The target is a DUF1822 domain-containing protein from Cyanophyceae.

Target sequence: MKNRKTLIIEGSSDRLEQILALFETGELDGTPELKILDVGIIATNCAAIKPVDLYRVWLDSLWSKGFQPAVRSSQATSTNKKIVRFQNISIEIVMTIVPLADLSEIQIFLQIRPVDGKGYLPAGLKVAILDELNEVILQKSTRDRSNLLDLTEDGDLICQLEDSFKLSLMLGDESVVESFPR

Starting nanobody, numbered sequentially along the chain: QVQLQESGGGLVMTGGSLRLSCAVSGRTLGINNIAWFRQAPGKEREFVSGMKRVDDSTYSADSVKDRFTISRDKTKNTVYLQMNSLKPEDTAVYYCAATRRIIIDDDGRRVEYTYWGQGTQVTVSS

Modelled complex:
């Protein structure tokens, strides 16, 4: 196995974006402030290095994908929702992101609800979390008169920096797939 | 996807201590629990100690709960088993295991372990 490279950058959000842009273009190659080593997390020549705030990365990603804050609570800003049209109905994807104690991981709670909590989900809606190799991690289907599908109630969904997953929604012949965080 | 590699086994005298390591590599998405099992010659594999990923809560078999401590270092993706006051009956191959599912009952945790390491030998001499 060749190398895994980990980049640890500290600074303001604007400064971090500038550094990442230069790194992607290769303009930071050989810069003494940034070193990439073959064997894991590397302290650069910077005086202070802190971990990437995974919670903010995921939150910003959700907002860029059209999710919006679900309610007006400081802790409830971690709960975001997006309306998805599926055949002739609309449903809400509700995602709550909670940072774990070491900040290198987040826990994700994922629910499907009728829009505005009104009515029922269609019966036979199949919902799954897939990894990057399309293996099913979690899955559930709605039954008659379901007003909530809580996909993560039977298994924790915990993500690290490099993790991503797909949310698959399927009803009859129609499917919608959303990727997270990117 | 997930690969588990144990290390730290060896020969130790009765009353001694040993720390086992389990390096976790690959994709950990959906992994809920990591645990240690052991298998002595001629016996069934048995649960030793486990850890819930979400909050680092631990649970151990009664035979070891006062002597063995499971822990982890998230920066190294490594789970440890600290074994103290070792006895000859602790001689076994120790396995690290991980699962995507958890089944909780009143007596402790029951989990379906999908991923297993190759094992590391621990021998406790008198």

All structures and binding effects here are model predictions, and experiments might show something different.

The first mutant, with glutamine in place of Gly30 and leucine in place of Asn32 in the nanobody's CDR1, is inferior by the score to the starting design, which remains the incumbent. Gly30 only grazes target Ile137, while Asn32 lies against target Asp156 and hydrogen-bonds to its backbone. A leucine side chain cannot form such a bond, but the mutant has no reliable pose, and either mutation could be responsible.

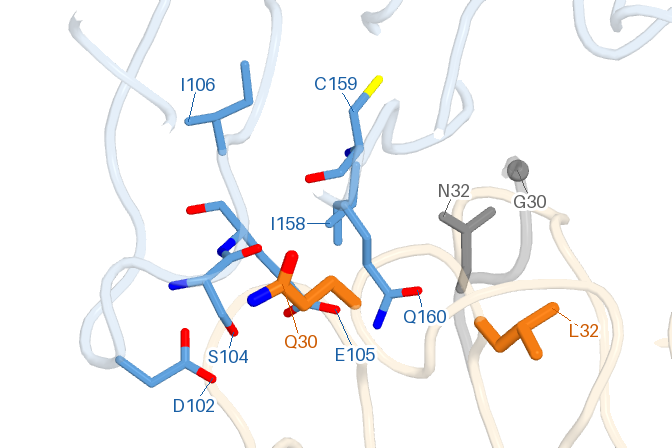
Leucine in place of Asn32 and glutamine in place of Gly30 are overlaid on the incumbent's pose, with old side chains gray, new ones orange and target residues, including Glu105, Ile158 and Gln160, blue. In every panel, a dashed line is a polar contact in that particular model; the text follows the consensus of the predictions, so the two can differ.

Tyrosine in place of Leu29 in CDR1 is predicted to be deleterious. The leucine rests against target Ile137, Phe165, Asp131 and Asp163. Tyrosine may be too bulky for this partly hydrophobic site, although its placement is uncertain.

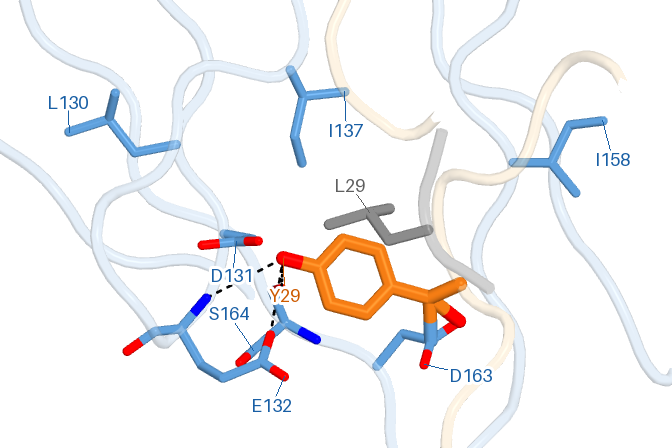
Tyrosine in place of Leu29 is shown near target Asp131, Ile137 and Asp163.

With aspartate in place of Asn32 and asparagine in place of Arg53 in CDR2, computed binding goes down. Arg53 forms a salt bridge with target Glu105 and leans on target Ile158. No dependable pose emerges, but removing that positive charge and adding a negative one near target Asp156 both plausibly suit this acidic surface poorly.

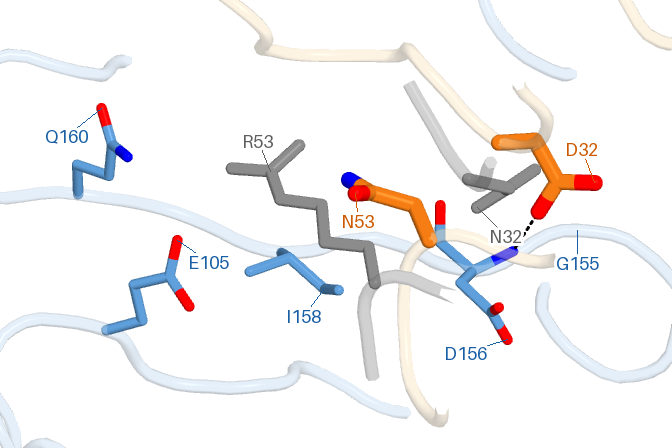
Aspartate in place of Asn32 and asparagine in place of Arg53 appear with target Glu105, Asp156 and Ile158.

Serine in place of Leu29 is computed to be unfavorable. Its contacts are unresolved, but a small polar side chain probably cannot replace leucine's packing against target Ile137 and Phe165.

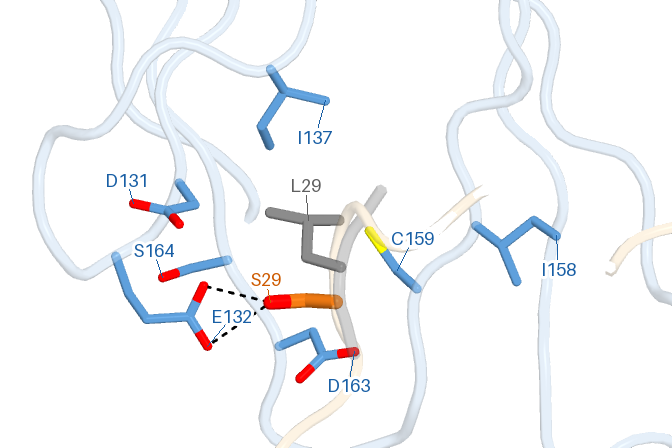
Serine in place of Leu29 is shown near target Asp131, Ile137 and Asp163.

Tryptophan in place of Leu29, together with valine in place of Arg53, is far inferior by the score. The large indole may crowd the site at target Phe165, and valine cannot keep the salt bridge to target Glu105. The mutant cannot be placed with confidence, and the two effects are not separable.

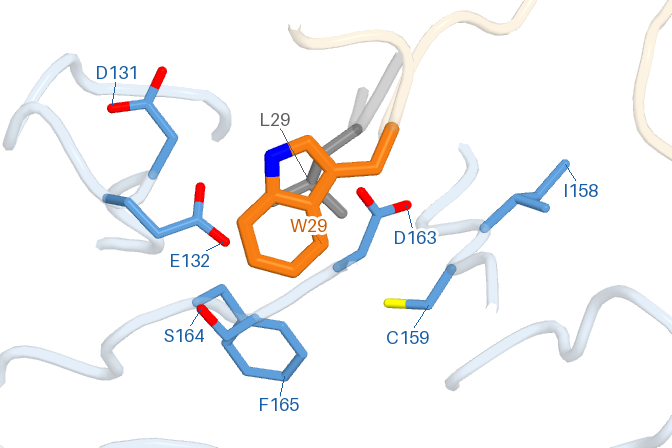
Tryptophan in place of Leu29 is overlaid on the incumbent's pose near target Asp131, Asp163 and Phe165.

Phenylalanine in place of Arg27 and isoleucine in place of Leu29, both in CDR1, are jointly predicted to be deleterious. Arg27 makes a salt bridge to target Glu132 that phenylalanine cannot supply. That loss may matter, though without a trustworthy pose the isoleucine's part is unclear.

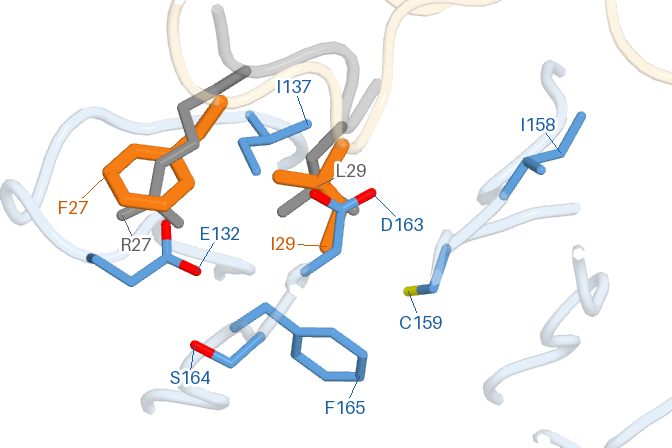
Phenylalanine in place of Arg27 and isoleucine in place of Leu29 appear with target Glu132, Ile137 and Phe165.

Arginine in place of Asn32 lowers computed binding. Although its charge complements target Asp156, the complex has no well-defined arrangement. The short amide's hydrogen bond to the target backbone may be worth more here than added charge.

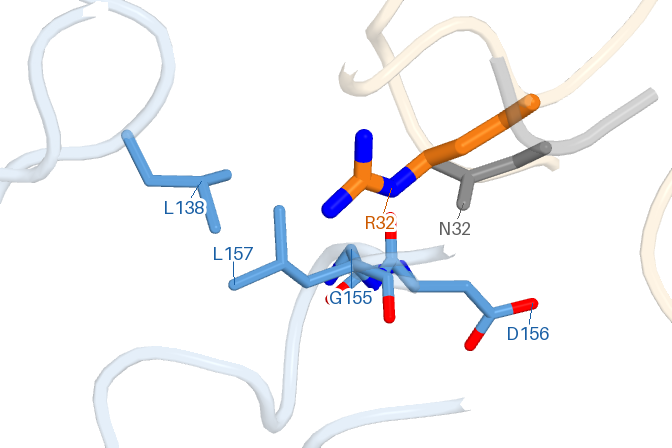
Arginine in place of Asn32 is shown near target Gly155, Asp156 and Leu157.

A mutant with isoleucine in place of Leu29 and arginine in place of Ile102 in CDR3 is superior by the score and becomes the incumbent. The pose shifts: Ile29 keeps target Ile137 and Phe165 but exchanges Asp131 and Asp163 for the less polar Leu157 and Cys159. Whereas Ile102 has no stable contact, Arg102 forms a salt bridge with target Asp156 and hydrogen-bonds to the backbone of Thr152 and Glu153, while its own backbone bonds to that of Asp154. These gains apparently outweigh the lost salt bridge between binder Arg100 and target Asp131, but neither mutation can be credited alone.

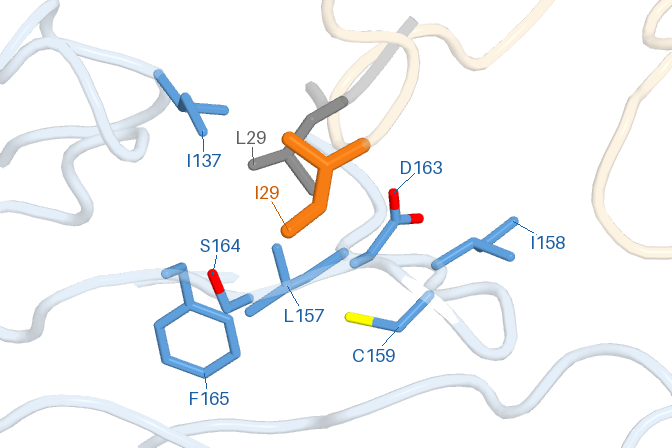
Isoleucine in place of Leu29 is shown with target Ile137, Leu157, Cys159 and Phe165.

With isoleucine in place of Gly30, computed binding goes up sharply, and the mutation is carried forward. Glycine scarcely reaches the target, whereas isoleucine nestles against its Ile137 and Leu138, probably burying hydrophobic surface. Nearby, binder Ile29 loses contact with target Ile137, and binder Arg27 trades its salt bridge with target Glu132 for contact with Ile137 and a hydrogen bond to the Val136 backbone.

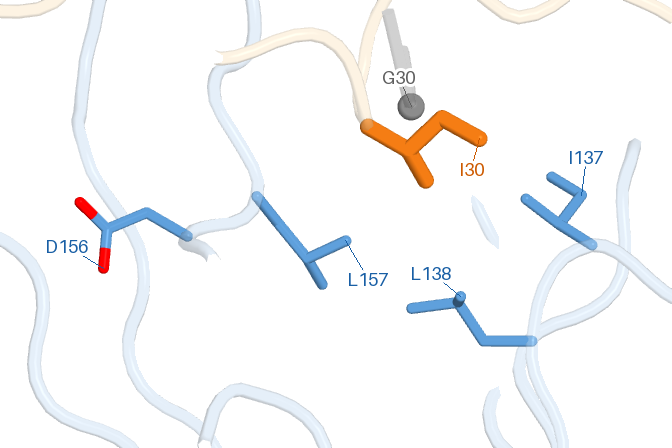
Isoleucine in place of Gly30 is shown near target Ile137 and Leu138.

Leucine in place of Ile30, with glutamine in place of Arg101 in CDR3, is computed to be strongly unfavorable. Leu30 reaches target Ile137 but not Leu138, and binder Arg27 loses its bond to target Val136. Gln101 also gives up a faint contact with target Asp154. Side-chain branching at position 30 may matter, as may the lost positive charge.

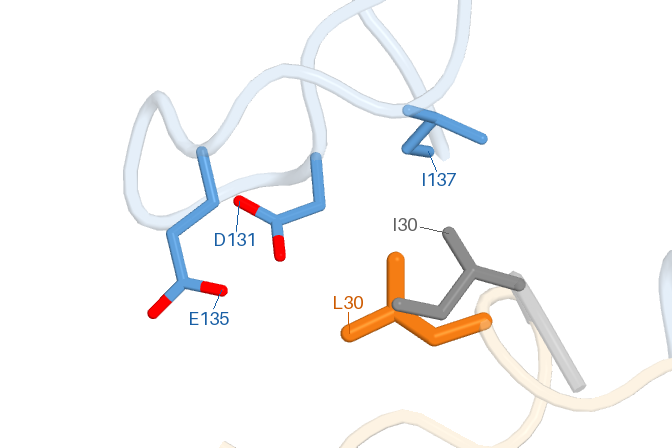
Leucine in place of Ile30 is shown near target Asp131, Glu135 and Ile137, with the incumbent overlaid on the mutant's pose.

Leucine in place of Ile34 in CDR1 and aspartate in place of Thr114 in CDR3 are predicted to be neutral together and are not kept. Neither position steadily touches the target before or after.

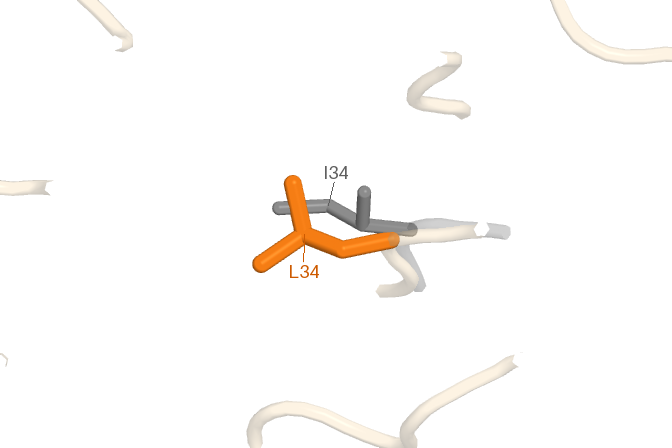
Leucine in place of Ile34 is shown with no target residue close enough to draw.

With asparagine in place of Arg27 and histidine in place of Arg101, computed binding is about unchanged, and the incumbent stays. Arg27's salt bridges to target Asp131 and Glu135 give way to glancing contacts, and binder Asn77 loses its hydrogen bond to target Gln160. His101 settles against target Asp154, which may compensate, or the lost contacts may contribute little.

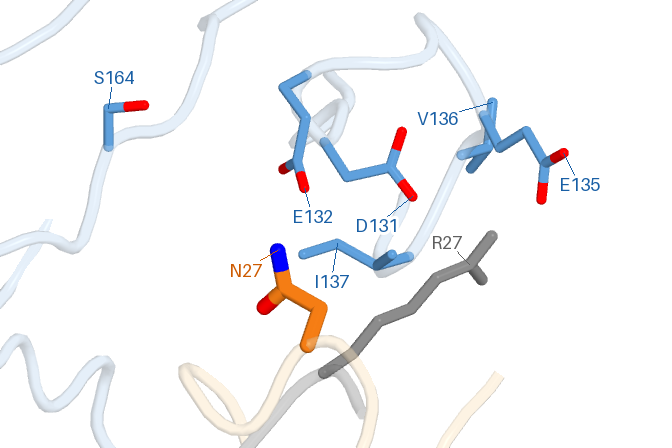
Asparagine in place of Arg27 is shown near target Asp131, Glu135 and Ile137.

Glutamine in place of Arg27 and arginine in place of Ile30 give a mutant far inferior by the score. It has no credible pose. Since the preceding mutant tolerates losing Arg27, the likelier cause is a charged side chain at the hydrophobic patch of target Ile137 and Leu138, although that mutation is not tested alone.

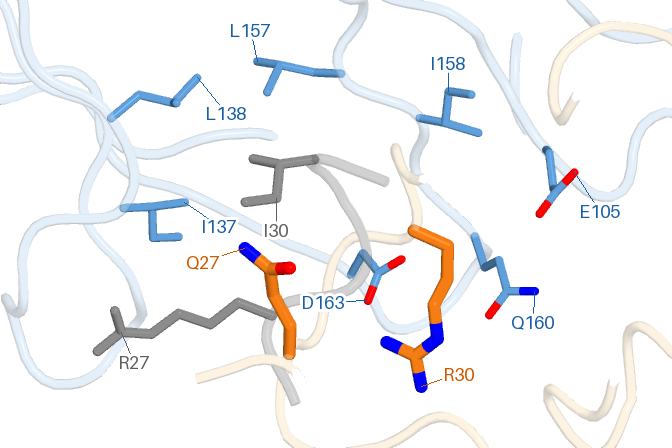
Glutamine in place of Arg27 and arginine in place of Ile30 are overlaid on the incumbent's pose near target Ile137, Leu138 and Ile158.

Valine in place of Gly108 in CDR3 is level with the incumbent by the score and is not retained. Neither residue makes a lasting contact with the target.

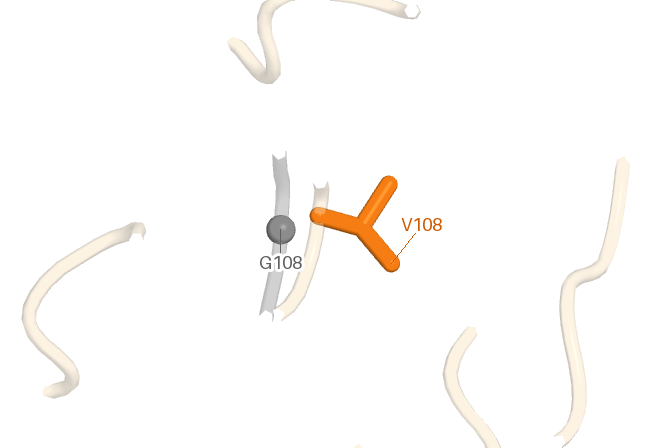
Valine in place of Gly108 is shown with no target residue in range.

Alanine in place of Asn33 in CDR1 and glycine in place of Arg109 in CDR3 are predicted to be beneficial together, and both join the incumbent. Neither position engages the target steadily, before or after, so their own contacts do not explain the gain. Binder Arg101 acquires a salt bridge with target Asp154, suggesting an indirect effect on loop conformation.

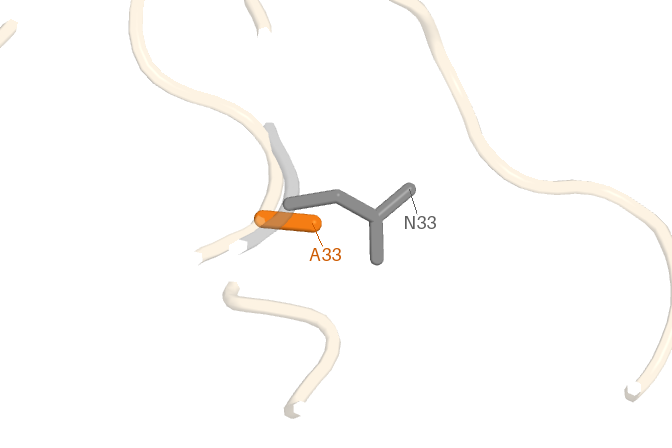
Alanine in place of Asn33 is shown with no target residue nearby.

Serine in place of Arg53 sends computed binding steeply down. Serine is uncharged and probably too short to replace the arginine against target Glu105 and Ile158, and the pose becomes uncertain. This single mutation points to Arg53 as an anchor, consistent with both earlier mutants that replace it.

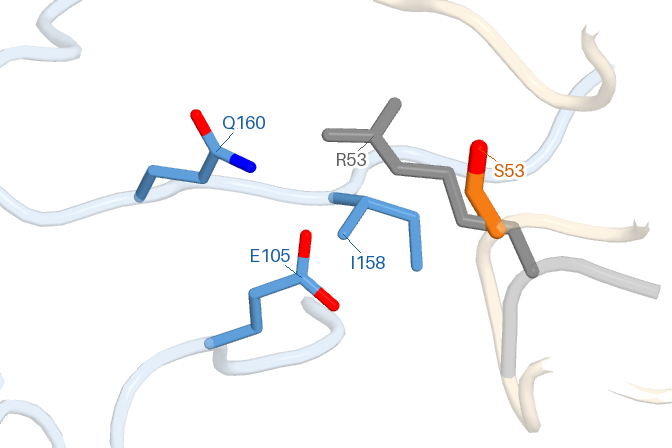
Serine in place of Arg53 is shown near target Glu105, Ile158 and Gln160.

The best design overall carries Ile29, Ile30, Ala33, Arg102 and Gly109. It is far superior to the start by the score, and its interface is predicted with confidence.

Final sequence: QVQLQESGGGLVMTGGSLRLSCAVSGRTIIINAIAWFRQAPGKEREFVSGMKRVDDSTYSADSVKDRFTISRDKTKNTVYLQMNSLKPEDTAVYYCAATRRRIIDDDGGRVEYTYWGQGTQVTVSS

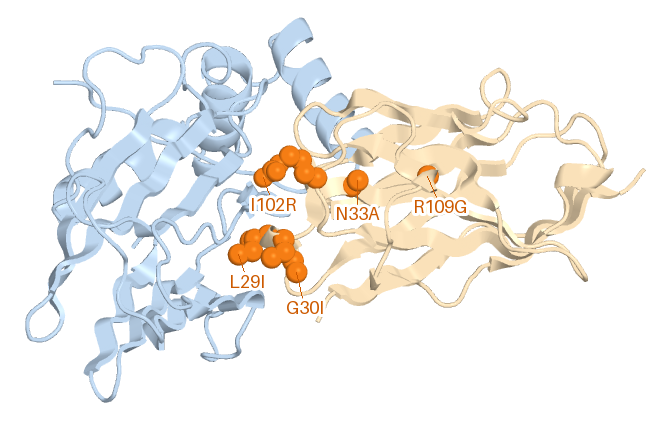
The whole final complex is shown with the target pale blue, the binder pale orange and side chains that differ from the start as orange spheres.

Against this target, the predictions favor aliphatic side chains in CDR1 combined with well-placed positive charges. Binder Ile29 fits against target Leu157, Cys159 and Phe165, binder Ile30 covers target Ile137 and Leu138, and the small polar Asn32 bonds to the backbone of target Asp156. Binder Arg53, joined by framework Arg72 and Lys74, pairs with target Glu105, while binder Arg100, Arg101 and Arg102 engage the acidic target loop bearing Asp154 and Asp156. The predictions disfavor aromatic or small polar residues at binder position 29, glycine at 30, and replacing Asn32 or Arg53. Polar or charged residues at 30 also look unfavorable, though that evidence comes only from paired mutations.